The target is a DUF86 domain-containing protein from Limnospira.

Target sequence: MAKDKQALIDILKAIQQIISYVEDIKKEDLQQDDEKQAAILYRIIIVGEATKRLSPEFRQQYPMIPWREMAGLRDVAWH

Starting nanobody, numbered sequentially along the chain: QVQLVESGGGLVQAGGSLRLSCAVSGRTFPLYASGWFRQAPGKEREFVAGISITGFTTYVADSAKGRFTISRDNAKNSVYLQMDSLKPEDTALYYCAALFLPLLGFGRREEEYDYWGQGTQVTVSS

Backbone model:
């Protein structure tokens, strides 16, 4: 339970950081901003890594959440 | 900005196979979902297949279900469309498209996509 709670906190913090990068900028401008895109990508990887730390029991309580897609985010930028 | 270049099209007999490739430029390719569309002469462009940024969620249109497979390789900045059991009605100009920061894994409508390739021709003879 404490491990699941910390993983969820890490996920929510990373999502909040991604939101903060996108809320004040137009999509077209963000698409040309390599530094912000890299920052977003880093947080997306954090979401994936933290999702992998969630227990199977916690994830089973919320079957509507696409846990496999979220966990796969950890590996999207491997290179 | 992102550039897409399709390849792998050509002439093939019915029942044959082709593999289309889409090379995507840019360091942030992992932030883009991808899709394949096609346009036959005299018809509107139609959605063929889509793939999420992770590659785990895919969709193939009913007309190609069981015959086409979409995949991606983020290490190679590439998206692929494996086309098997080709039919004359698959004859079309095939376009690769990319969607920045998708809400639902990928889009099914052409107006949702941000970047487009120039297309690669697939011609299936009887």
């Amino acid at each position: 339970m404490a491990k699941d709670k910390q993983a969820l906190i890490d996920i929510l913090k990373a999502i909040q950081q991604i939101i903060s990068y996108v809320e004040d900028i137009k999509k077209e401008d963000l698409q040309q901003d390599d530094e912000k895109q890299a920052a977003i990508l880093y947080r997306i990887i954090i979401v994936g890594e933290a999702t992998k730390r969630l227990s199977p029991e916690f994830r089973q309580q919320y079957p509507m959440i696409p846990w496999r897609e979220m966990a796969g985010l950890r590996d999207v930028a491997w290179h | 900005q992102v550039q897409l270049v399709e390849s792998g099209g050509g002439l093939v007999q019915a029942g044959g196979s082709l593999r289309l490739s889409c090379a995507v430029s840019g360091r942030t390719f992992p932030l883009y979902a991808s899709g394949w569309f096609r346009q036959a002469p005299g018809k509107e462009r139609e959605f063929v297949a889509g793939i999420s940024i992770t590659g785990f969620t895919t969709y193939v249109a009913d007309s190609a279900k069981g015959r086409f497979t979409i995949s991606r390789d983020n290490a190679k900045n590439s998206v692929y469309l494996q086309m098997d059991s080709l039919k004359p009605e698959d004859t079309a100009l095939y376009y690769c498209a990319a969607l920045f920061l998708p809400l639902l894994g990928f889009g099914r409508r052409e107006e949702e996509y941000d970047y487009w390739g120039q297309g690669t021709q697939v011609t299936v003879s009887s």

Every structure and binding change described here is a computer prediction rather than a measurement.

Q: For binding, is the variant with asparagine in place of the nanobody's Pro102, in CDR3, an upgrade or a downgrade?

A: A predicted upgrade, and it becomes the working design. Neither residue keeps a contact with the target, so the effect may come through loop shape. In CDR1, Thr28 trades the target's Gln37 for a hydrogen bond to Gln31, and Phe29 engages both glutamines.

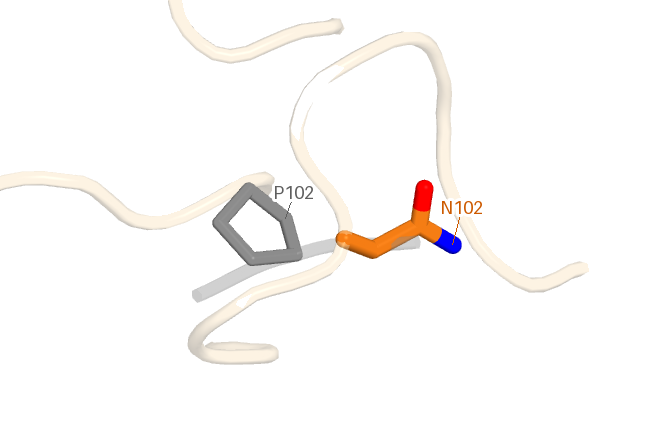
Asparagine in place of Pro102, with the old side chain gray and the new one orange; target residues, blue in these close-ups, are too distant to appear here. The close-ups each come from a single predicted structure, whose polar contacts are dashed; the text goes by what most predictions agree on, which may be fewer bonds.

Q: Any binding benefit from tryptophan in place of Phe100 and methionine in place of Asp114, both in CDR3?

A: None; the pair is a predicted liability and is dropped. Position 100 exchanges a backbone hydrogen bond to the target's Lys27 for contact with Gln31. Methionine still touches Lys27 but, being uncharged, cannot keep aspartate's salt bridge. Either swap could be responsible.

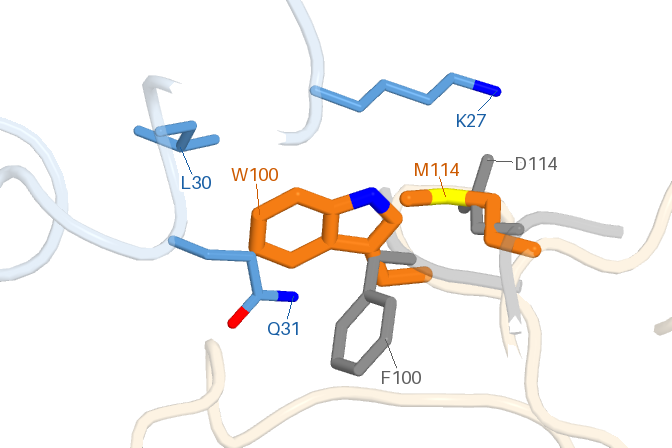
Tryptophan in place of Phe100 and methionine in place of Asp114, beside target Lys27, Leu30 and Gln31.

Q: How would you describe the impact of valine in place of Phe29, in CDR1?

A: Negative for predicted binding, so phenylalanine stays. Valine keeps the target's Gln37 and Leu41 but loses Ile40 and the backbone hydrogen bond to Gln31. Hydrophobic contacts disappear in all three binder loops, suggesting that the larger ring helps seat them.

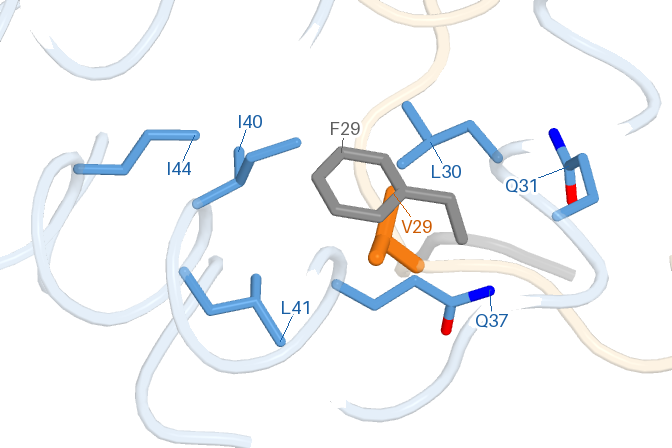
Valine in place of Phe29, with target Leu30, Gln31, Gln37, Ile40, Leu41 and Ile44.

Q: Is arginine in place of Pro30, in CDR1, an upgrade or a downgrade?

A: A large predicted downgrade, and it is discarded. Proline rests against the target's Leu41, whereas the arginine variant yields no reliable bound arrangement. A long, charged side chain probably fits poorly on this nonpolar surface.

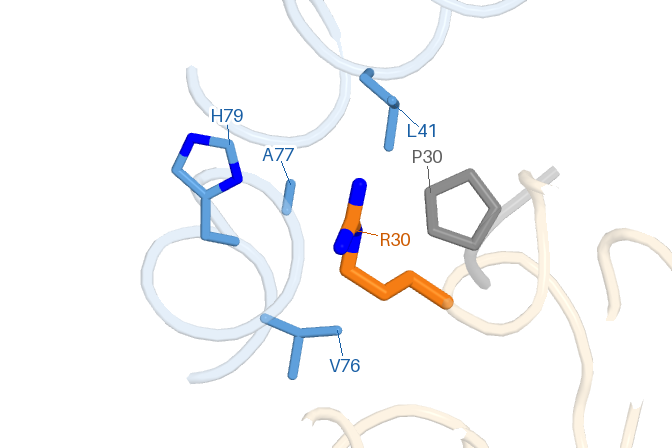
Arginine in place of Pro30, near target Leu41, Val76, Ala77 and His79.

Q: Any binding benefit from phenylalanine in place of Thr28, in CDR1?

A: Yes, a predicted benefit, and the working design takes it. Threonine's hydrogen bond to the target's Gln31 gives way to a ring lying across Asp34, Gln37 and Ala38. The binder's Phe29 loses contacts, while Pro30, Leu31 and Phe56 gain some. Covering more of this helix seems to outweigh the losses.

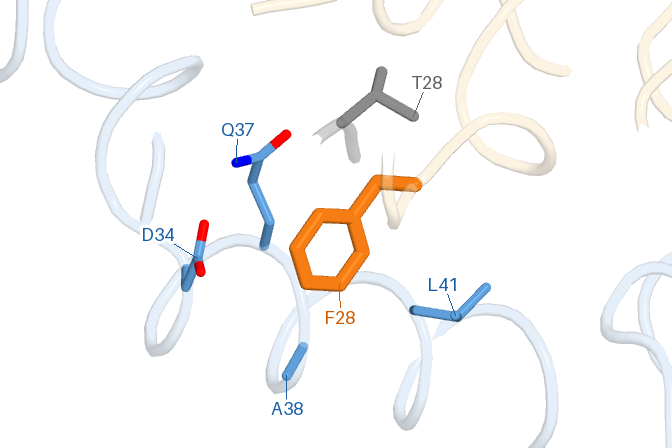
Phenylalanine in place of Thr28, with the old binder laid onto the new pose, beside target Asp34, Gln37, Ala38 and Leu41.

Q: What is the impact of lysine in place of Leu104, in CDR3?

A: Strongly negative in the prediction, so leucine remains. Leucine leans on the target's Glu69. Lysine might seem a natural partner for that acid, but it makes no lasting contact, and the binder's Leu103 also loses target Ile44. This stretch apparently needs hydrophobic packing more than a complementary charge.

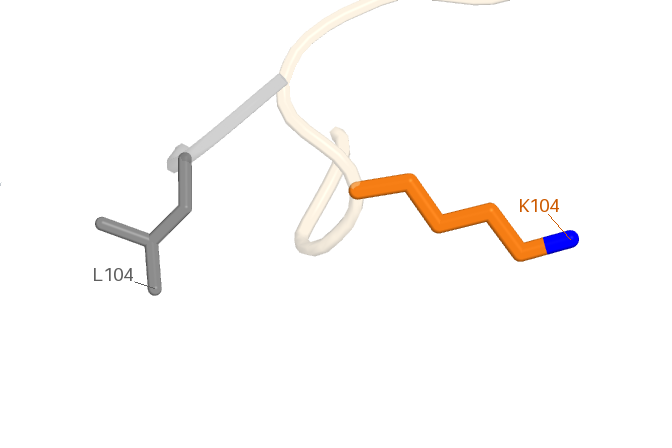
Lysine in place of Leu104, with the old binder laid onto the new pose and no target residue near enough to draw.

Q: Is the CDR3 variant with tyrosine in place of Phe100 and serine in place of Asp114 an upgrade or a downgrade?

A: Neither; a predicted sideways move, which is not kept. Tyrosine preserves the ring's contacts with the target's Lys27, Leu30 and Gln31, and now hydrogen-bonds to Gln37. Serine gives up the Lys27 salt bridge, while the binder's Tyr32 and Tyr115 gain hydrogen bonds to Gln31. Gains and losses may cancel.

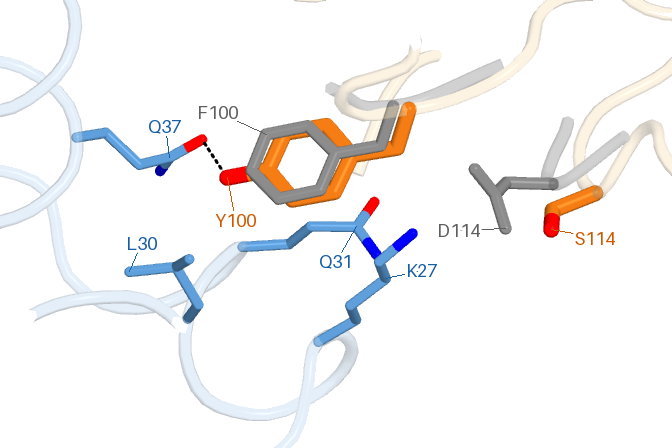
Tyrosine in place of Phe100 and serine in place of Asp114, with target Lys27, Leu30, Gln31 and Gln37.

Q: Any binding benefit from isoleucine in place of Leu103 and serine in place of Tyr115, both in CDR3?

A: Yes, a predicted benefit, and both enter the working design. Isoleucine keeps the target's Ile44 and adds Leu73, spanning two hydrophobic side chains. Serine lets go of target Gln31, which now hydrogen-bonds to the binder's Tyr32 and, backbone to backbone, to Gln1. Neither swap can be credited alone.

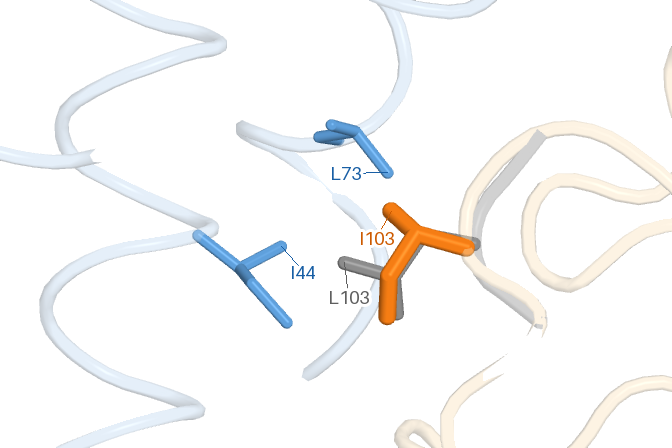
Isoleucine in place of Leu103, next to target Ile44 and Leu73.

Q: How would you describe the impact of threonine in place of Tyr32, in CDR1, with glutamate in place of Phe100, in CDR3?

A: Strongly negative for predicted binding; neither is kept. The variant cannot be placed dependably on the target. Gone are the tyrosine that bonded to target Gln31 and the ring that covered Lys27, Leu30, Gln31 and Gln37. Threonine may be too short, glutamate too polar, or both.

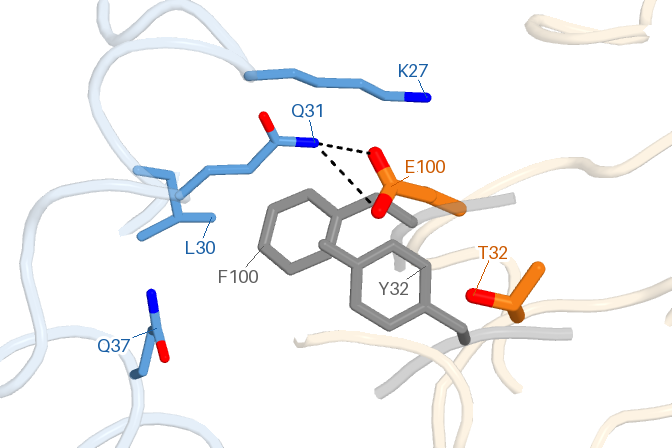
Threonine in place of Tyr32 and glutamate in place of Phe100, with target Lys27, Leu30, Gln31 and Gln37.

Q: Is valine in place of Phe100, on its own, an upgrade or a downgrade?

A: A large predicted downgrade, so the ring stays. Valine touches only the target's Lys27, losing Leu30, Gln31 and Gln37. The binder's Leu101 picks up Leu30, and Tyr32 switches from Gln31 to Gln37, without making up the loss. Hydrophobicity alone seems insufficient here; the side chain also needs reach.

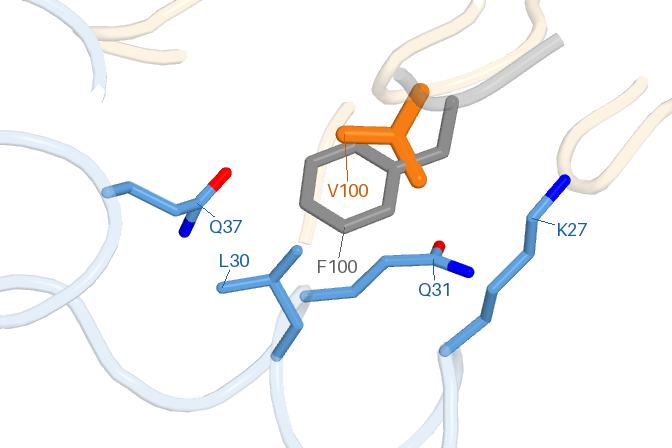
Valine in place of Phe100, facing target Lys27, Leu30, Gln31 and Gln37.

Q: Any binding benefit from histidine in place of Leu101 and tyrosine in place of Ile103, both in CDR3?

A: None; they are a severe predicted liability and are set aside. No trustworthy complex emerges. Leu101 only grazes the target's Val22, Leu30 and Ile40, while Ile103 sits against Ile44 and Leu73. These surfaces are all aliphatic, so the added polarity or bulk of either ring could be at fault.

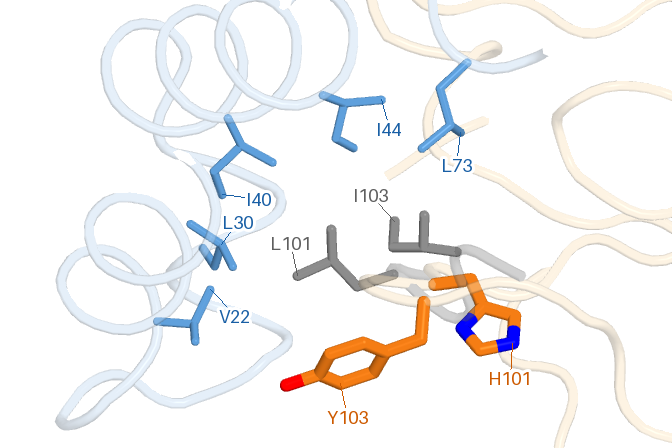
Histidine in place of Leu101 and tyrosine in place of Ile103, among target Val22, Leu30, Ile40, Ile44 and Leu73.

Q: What is the impact of alanine in place of Pro30, in CDR1?

A: Negligible, most likely, and the working design keeps proline. Proline now touches the target's Val76 and Ala77, and alanine retains Val76. Taken with the arginine result, this suggests that a small nonpolar residue is enough.

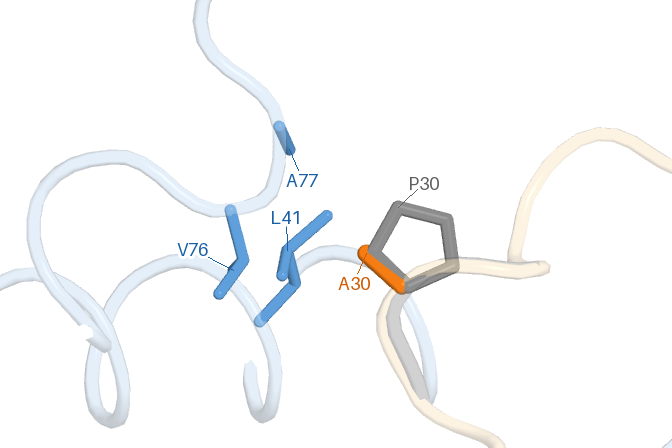
Alanine in place of Pro30, near target Leu41, Val76 and Ala77.

Q: Is glutamate in place of Leu99, in CDR3, an upgrade or a downgrade?

A: A predicted upgrade, and it is carried forward. Leucine just brushes the target's Lys27, and glutamate holds no stable contact, although the binder's Leu104 gains target Met70. Attraction toward the lysine is conceivable, but no salt bridge appears, and the contacts leave the gain largely unexplained.

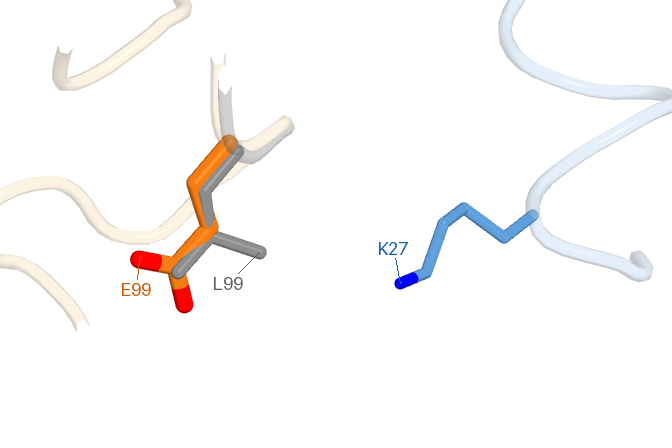
Glutamate in place of Leu99, near target Lys27.

Q: Any binding benefit from arginine in place of Asp114, in CDR3?

A: None; it is a predicted liability, and aspartate stays. Aspartate forms a salt bridge with the target's Lys27 and a hydrogen bond with Gln31. Arginine trades both for a salt bridge with Glu28. Since serine was tolerated here alongside Tyr100, the cost may partly come from putting positive charge near Lys27.

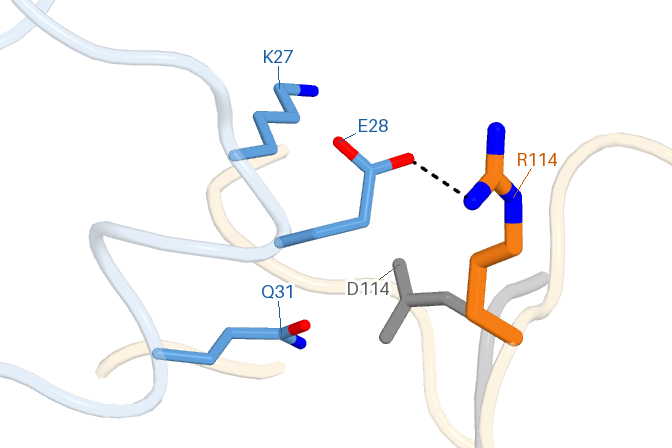
Arginine in place of Asp114, with target Lys27, Glu28 and Gln31.

Q: How would you describe the impact of histidine in place of the binder's Arg27, in CDR1?

A: Negligible, most likely, and arginine is retained. Its salt bridge with the target's Asp34 vanishes, and histidine finds no lasting partner. That ion pair apparently contributes little, as is common when water competes for the charges.

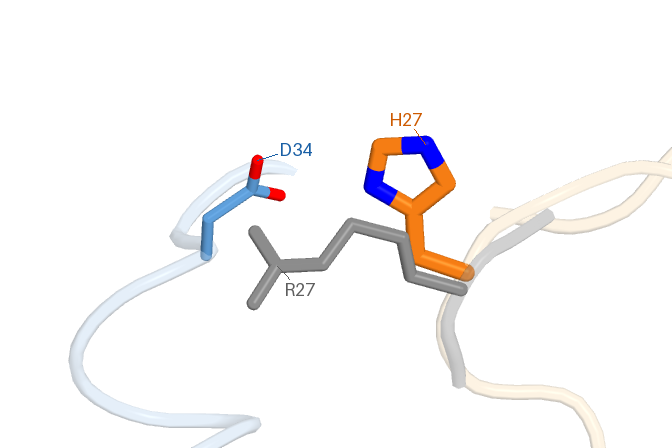
Histidine in place of the binder's Arg27, near target Asp34.

Q: Is tyrosine in place of Phe56, in CDR2, an upgrade or a downgrade?

A: Neither; a predicted sideways move, so phenylalanine remains. Both rings lie against the target's Arg68, Glu69 and Gly72, and the added hydroxyl makes no new bond.

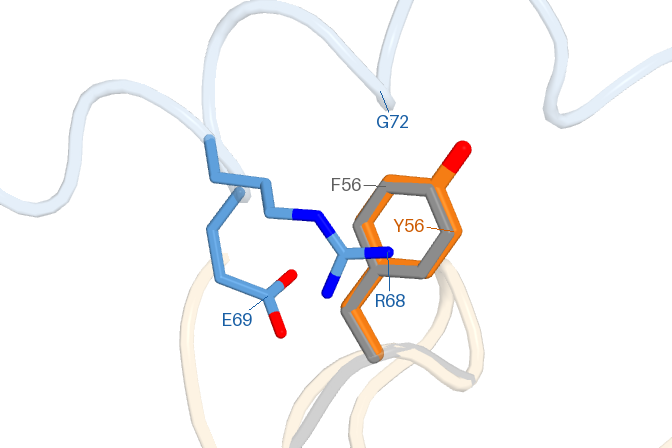
Tyrosine in place of Phe56, against target Arg68, Glu69 and Gly72.

The best design overall carries Phe28, Glu99, Asn102, Ile103 and Ser115. Its interface is modelled with confidence, and its predicted binding is far better than that of the starting nanobody.

Final sequence: QVQLVESGGGLVQAGGSLRLSCAVSGRFFPLYASGWFRQAPGKEREFVAGISITGFTTYVADSAKGRFTISRDNAKNSVYLQMDSLKPEDTALYYCAAEFLNILGFGRREEEYDSWGQGTQVTVSS

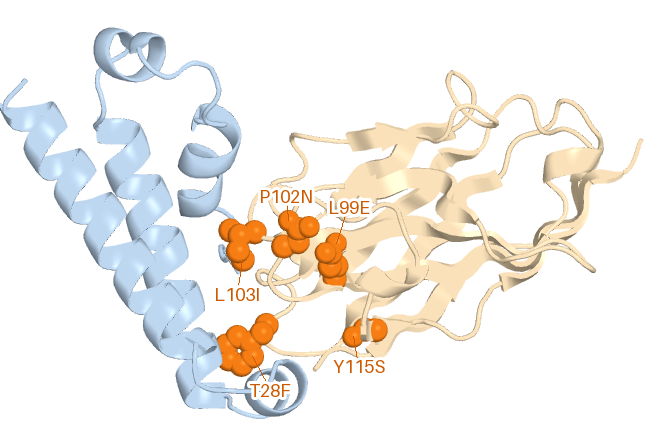
The final complex, with the target pale blue, the binder pale orange and the side chains that differ from the start as orange spheres.

For this target, the predictions favor aromatic rings at binder position 100, over target Lys27, Leu30, Gln31 and Gln37, and at position 28, over Asp34, Gln37 and Ala38. They favor aliphatic side chains at 103 and 104, meeting target Ile44, Leu73, Glu69 and Met70, and a small nonpolar one at 30, beside Val76. Binder Tyr32 and Asp114 supply polar contacts around target Gln31 and Lys27. In CDR2, either phenylalanine or tyrosine serves at 56, while Ser52, Thr54 and Thr57, never varied, hydrogen-bond to target Glu69. Asn102 and Glu99 help without steady contacts of their own. The predictions argue against shrinking Phe29 or Phe100 to valine, against positive charge at 30, 104 or 114, and against pairing histidine at 101 with tyrosine at 103.